# Reading a minibinder interface with holo-ACP synthase

Target, holo-ACP synthase from Bacillota: MILGIGTDLVELKRIVQVGEDALASKILTFSERAIYEKKKKKSEFLGGRFAAKEAISKAFGTGIGRFIAFQDIEILPNELGQPVVSIASIVWEKTERKPATIHLTITHSHEYAVAFAILEQRVWNE

Starting minibinder, 89 residues: MEETYELEAKIEVEKDDDGVEVYIYFTLRDDDGEEYRAHIRLPSDPLNPEVIMDILLLAFRILSSAGFTNFRAALEDLFRLLEELEDEN

Backbone model:
Amino acid sequence: MILGIGTDLVELKRIVQVGEDALASKILTFSERAIYEKKKKKSEFLGGRFAAKEAISKAFGTGIGRFIAFQDIEILPNELGQPVVSIASIVWEKTERKPATIHLTITHSHEYAVAFAILEQRVWNE
Amino acid sequence: MEETYELEAKIEVEKDDDGVEVYIYFTLRDDDGEEYRAHIRLPSDPLNPEVIMDILLLAFRILSSAGFTNFRAALEDLFRLLEELEDEN
């Protein structure tokens, strides 16, 4: 059962204007920061994470704010390099939802990053 | 029972106080008729048609990865917009 969808686009020039390290401190978790520090194309990584977290928050129906913060969303590569989304447990409480699956795709170019997210509740018979 | 979803993408052009705004509106419809909506504002100074293709491809990829079976894209809207951009000259 779909609970929501969200999408977002960010222009990478705005990432540069804000300052990459300043934005990284605001939006990345500790583990994500470790990956960021090794990236050659830091703006593309940041843009992807920013767009992804915005898209996820839109799929929740809240946007980033009181119910979901950037630091509540963690996106790390699995062994195959695919992004895996983890949501802080407090978010499910604040949005009055059961933990659900988040589908996420991200793409970027030299100019922008785009993400699309689907929040899906799998029906489990209890 | 396998669920069937339809994703529809529609490109809209809106005039704003400071210029032209271009959006893509997504509607995902399940087999019960429930609709789930999102939209995205495109960079339009200048508008790059490649961004539209990237977004449509992204939508296709998420449906495929999520196991959804149906996808309908607004290709006619895209072709119309591309013609308008080329005819601007």

The site is mostly β-strand. The binder's sheet lies along target residues I2 to L9, while its first helix crosses target H103 to T107 and Y112 to I118. All structures are computed, and each verdict on binding is a prediction from a modeled interface, not a measurement. Each mutant is compared with the parent, the best design so far.

## 1. What do I55->N and L58->S do?

Result: Predicted binding is far weaker. In the parent's first helix, I55 touches target V114, and L58 spans target T105 to T107 and V114 to F116. Smaller polar replacements plausibly leave that surface poorly covered, though the mutant cannot be placed reliably.

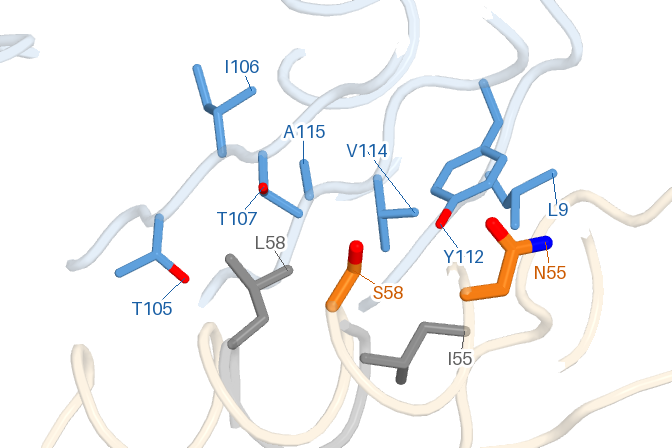
I55->N and L58->S near target T107 and V114, with old side chains gray, new ones orange and target residues blue. Throughout, dashed lines are the polar contacts of just the one model drawn; some don't hold up in repeat predictions, and the text doesn't count them.

## 2. How do Y5->V and Y36->L fare?

Result: The pair is predicted to be strongly deleterious. Both sheet tyrosines rest on target I2; Y36 also meets target I5 and hydrogen-bonds to the I2 backbone. The new pose is uncertain, but smaller aliphatic residues probably offer less cover.

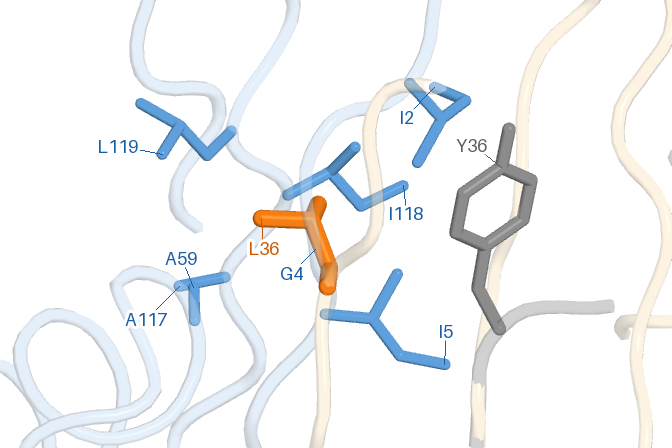
Y36->L near target I2 and I5.

## 3. What about R61->M with F68->L?

Result: Modeled binding is much weaker, with no dependable pose. Helical R61 has no stable target contact, whereas loop residue F68 lies against target I2 and I118, making the lost ring the likelier cause.

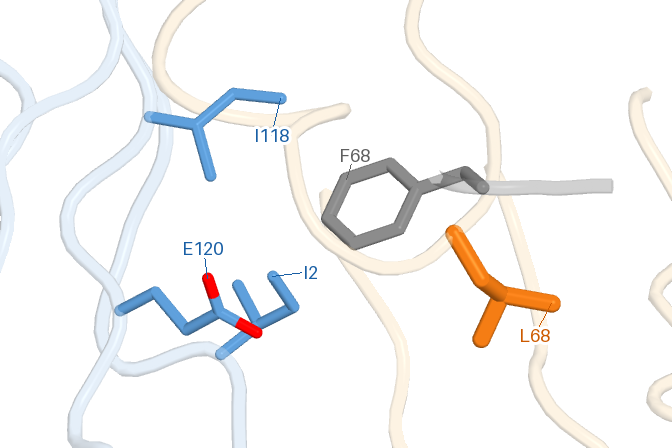
F68->L near target I2, I118 and E120.

## 4. What follows from L58->D and I62->R?

Result: Predicted binding falls sharply. Beside L58 in the helix, I62 covers target H103 to T105 and F116 to I118. Burying two charges here is probably costly, although the mutant's placement is unresolved.

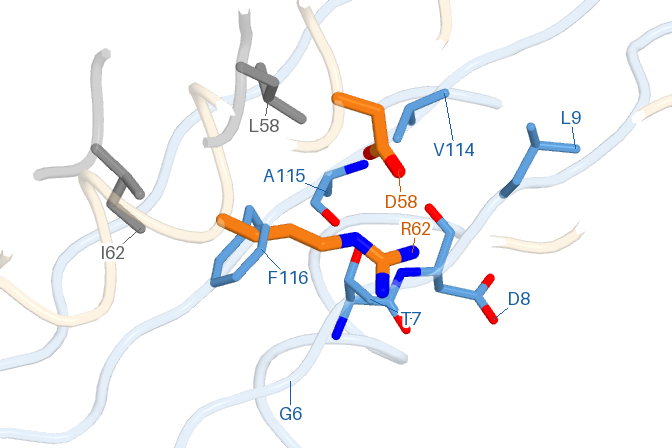
L58->D and I62->R with target V114, A115 and F116.

## 5. How do I40->Y and D54->Y compare?

Result: They are predicted to be highly deleterious. Strand residue I40 fits against target T7, D8 and L9, and helical D54 hydrogen-bonds to target Y112. Two bulky rings may crowd these sites, but no trustworthy pose emerges.

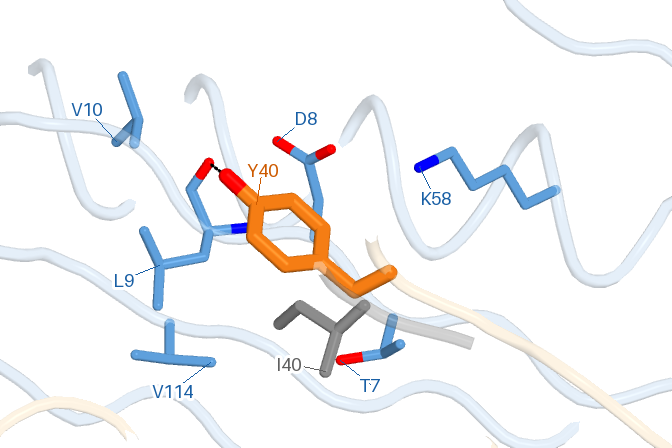
I40->Y near target T7, D8 and L9.

## 6. What happens with F26->L and L58->R?

Result: Computed binding is far weaker, and the geometry uncertain. From the sheet, F26 bridges target T7 and F116. Leucine may not span that gap, and arginine may be too long for the space L58 fills.

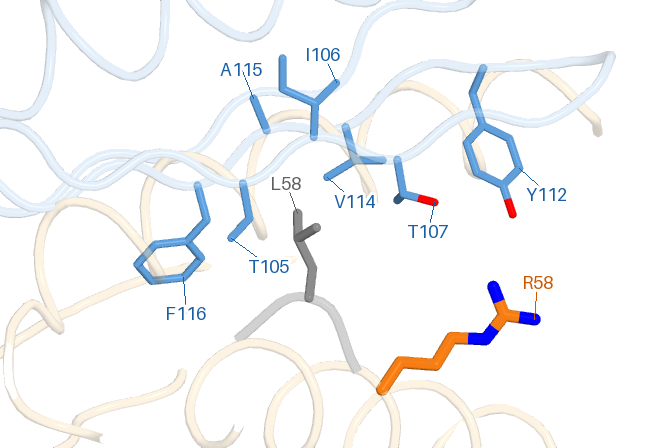
L58->R near target T105, T107 and V114.

## 7. What is the effect of D54->V and I62->V?

Result: A large loss of binding is predicted. Valine cannot reproduce the D54 side chain's hydrogen bonding with target Y112, and it shortens residue 62 beside target F116. Valines also suit helices poorly. Without a reliable pose, these explanations remain tentative.

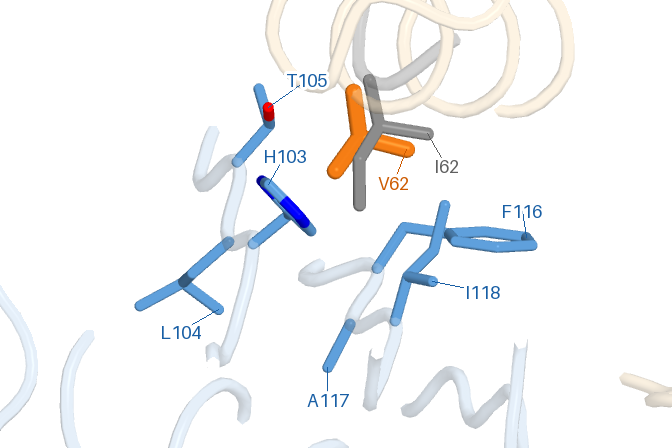
I62->V near target T105, F116 and I118.

## 8. What do L28->D and R41->W bring?

Result: These sheet substitutions are predicted to be strongly deleterious. L28 sits against target I2 and I5, while R41 only grazes target L9. A carboxylate among isoleucines is the likelier problem, though the modeled complex is unreliable.

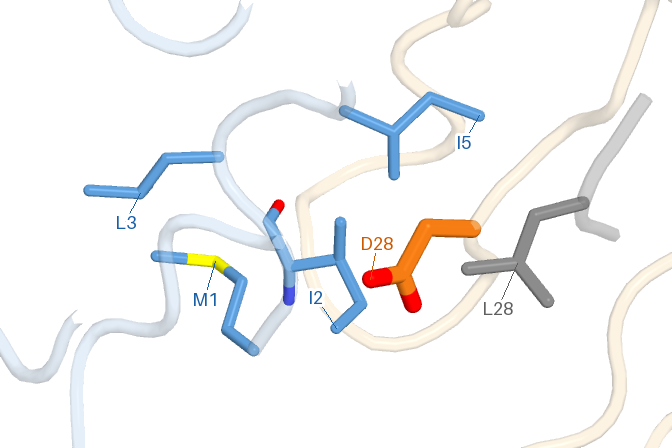
L28->D near target I2 and I5.

## 9. How do L58->N and L81->R perform?

Result: Predicted binding is stronger, and this mutant becomes the parent. N58 trades leucine's broad packing for hydrogen bonds to target T107 and the F116 backbone, still touching target V114. Its neutral amide, close to leucine in size, may fit where serine, aspartate and arginine do not. Position 81, in the second helix, has no lasting target contact either way, but its contribution cannot be separated. Binder Y36 loses its hydrogen bond to target I2.

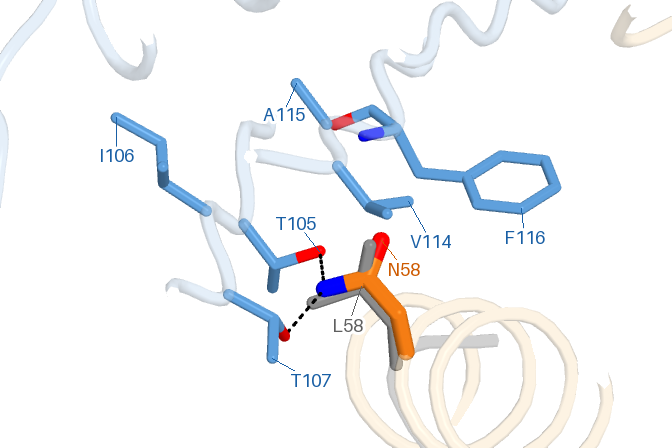
L58->N with target T107, V114 and F116.

## 10. What about F26->K and H39->T?

Result: Modeled binding drops steeply, leaving the pose in doubt. In the sheet, F26 contacts target F116, whereas H39 merely brushes target T7 and K58. Replacing a packed ring with a charge probably matters more.

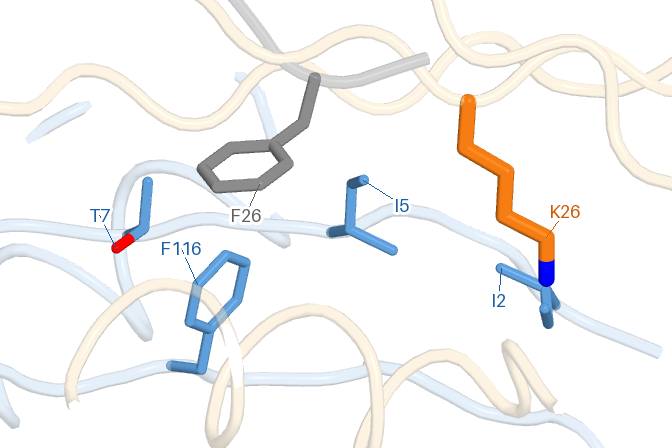
F26->K near target T7 and F116.

## 11. How do P43->M and F68->D fare?

Result: These loop substitutions are predicted to be very deleterious. P43 meets target L9 and E11; F68 meets target I2, I118 and E120. Methionine may loosen its loop, and aspartate may repel E120, but the mutant has no convincing placement.

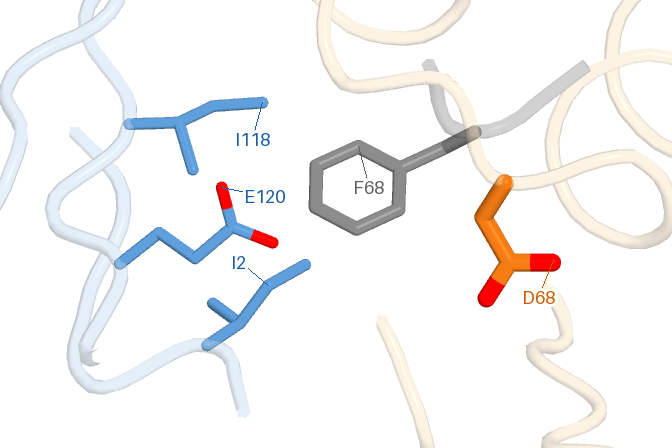
F68->D near target I2, I118 and E120.

## 12. What comes of E34->R and I62->A?

Result: The pair is predicted to be beneficial and is carried into the new parent. A62 gives up most of isoleucine's contacts but keeps target F116 and makes a backbone hydrogen bond to target T105. Binder Y36 regains its bond to target I2 and reaches L3, while binder N58 now packs against target T107. Alanine may let the helix settle closer than larger residues allow. Strand position 34 has no steady contact before or after, yet may share the credit.

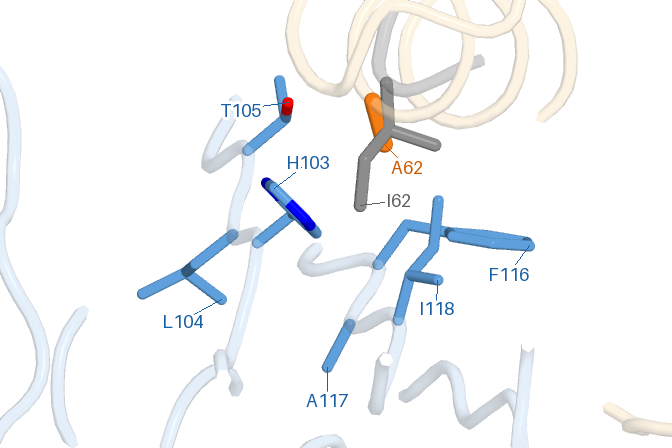
I62->A with target T105 and F116.

## 13. What do P43->K and V51->L do?

Result: Predicted binding is weaker. K43 loses proline's contacts with target L9 and E11. In the first helix, L51 keeps valine's contact with target Y112 and adds L9, apparently without making up the loss.

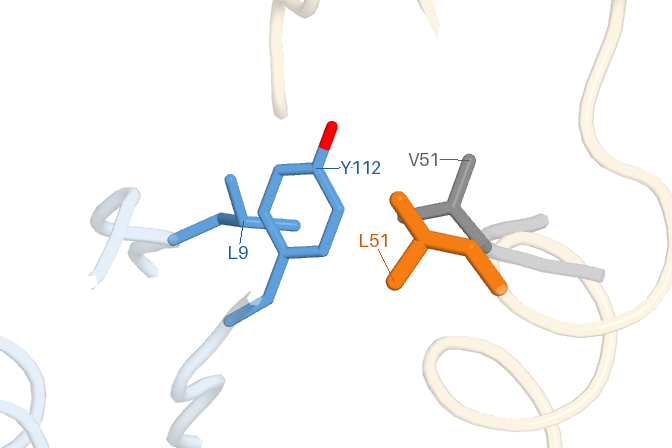
V51->L with target L9 and Y112.

## 14. What if V51->L is paired with L63->A?

Result: The combination is predicted to be neutral, so the parent stays. L51 again reaches target L9, while helical A63 largely loses leucine's contact with target I118. These effects may cancel amid other contact shifts. The comparison points toward P43->K as the previous mutant's liability.

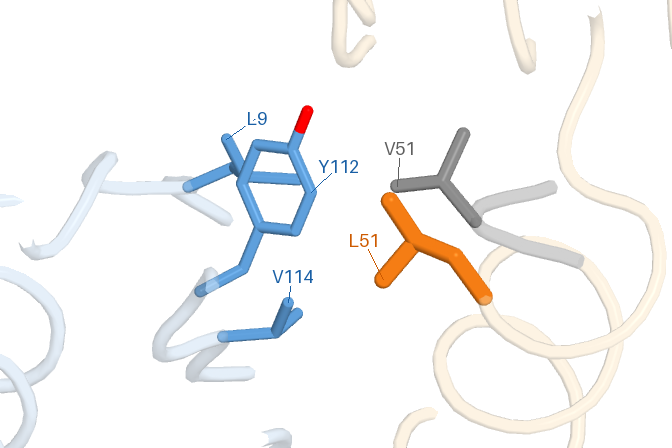
V51->L near target L9, Y112 and V114.

## 15. What follows from L82->V and E84->R?

Result: They are predicted to be deleterious. Neither second-helix position steadily touches the target in parent or mutant, so contacts do not explain the outcome.

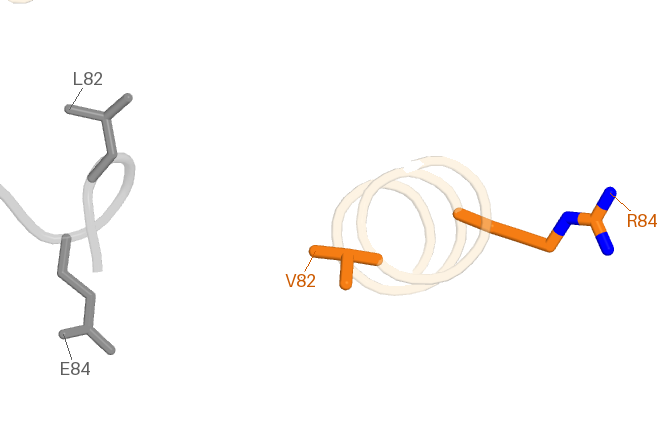
L82->V and E84->R, with no target residue close enough to show.

## 16. How do M1->H and T27->V compare?

Result: Predicted binding is essentially unchanged, and neither is kept. Terminal H1 hydrogen-bonds to target E120, where methionine had no stable contact; strand position 27 remains unengaged. A bond from a flexible chain end may be worth little.

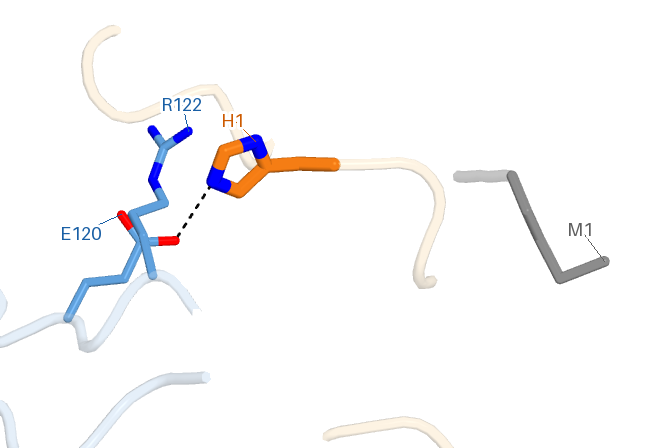
M1->H near target E120 and R122.

## 17. What happens with A38->E and F68->L?

Result: Computed binding is much weaker. Strand residue E38 retains alanine's contacts with target I5 and G6 and adds target K58, but L68 loses the ring's contacts with target I2, I118 and E120. That loss, or a charge in alanine's tight space, could be responsible.

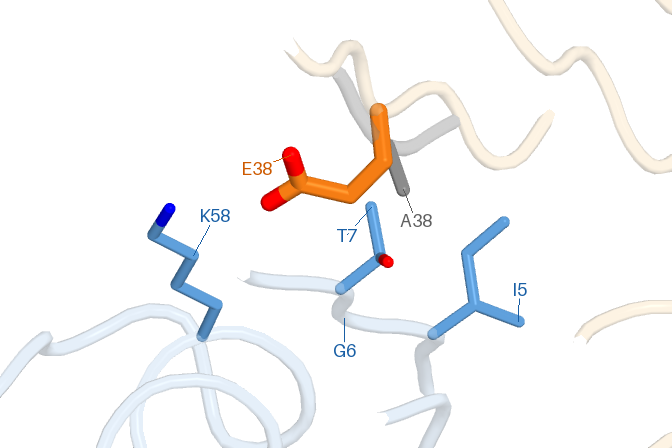
A38->E with target I5, G6 and K58.

## 18. What about A59->R and R61->Q?

Result: These helix substitutions are predicted to be strongly deleterious. In the parent, A59 faces target F116 and R61 lies against target T105. Arginine probably overfills alanine's space, though the mutant's pose is too uncertain to tell.

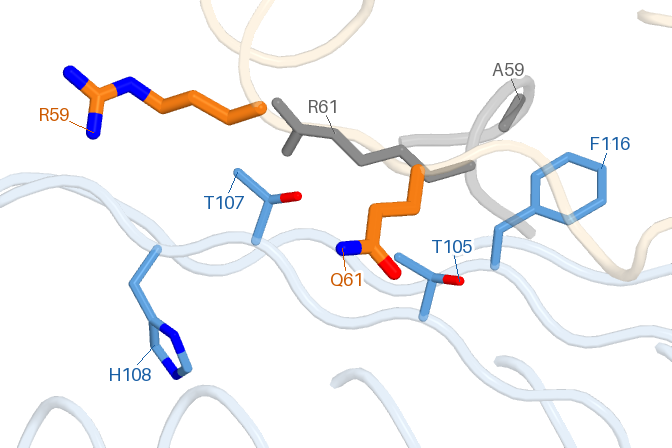
A59->R and R61->Q near target T105 and F116.

## What does this target want?

The best design is mutant 12, carrying E34->R, L58->N, I62->A and L81->R. Its interface is modeled confidently, and predicted binding is far stronger than at the start.

Final sequence: MEETYELEAKIEVEKDDDGVEVYIYFTLRDDDGREYRAHIRLPSDPLNPEVIMDILLNAFRALSSAGFTNFRAALEDLFRRLEELEDEN

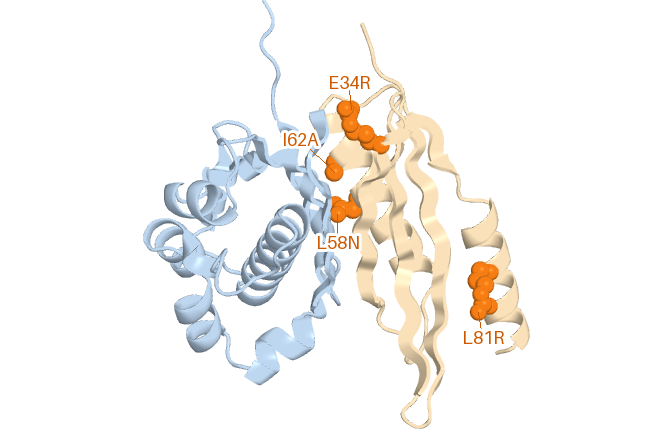
The final complex, with the target pale blue, the binder pale orange and substituted side chains as orange spheres.

Because substitutions come in pairs, single-position preferences are inferences. The predictions favor hydrophobic cover over target I2, I5, F116 and I118, supplied by binder aromatics Y5, F26, Y36 and F68 together with L28. They also favor retaining binder A38, I40 and P43 along target I5 to E11.

On the binder's first helix, the preferred pattern is D54 bonding to target Y112, hydrophobic I55 against target V114, a neutral amide at 58 bonding to target T107 and the T105 backbone, and small alanines at 59 and 62 facing target F116. The predictions argue against shrinking the aromatics, enlarging those alanines, or introducing charges at packed binder positions such as 26, 28, 58 and 68.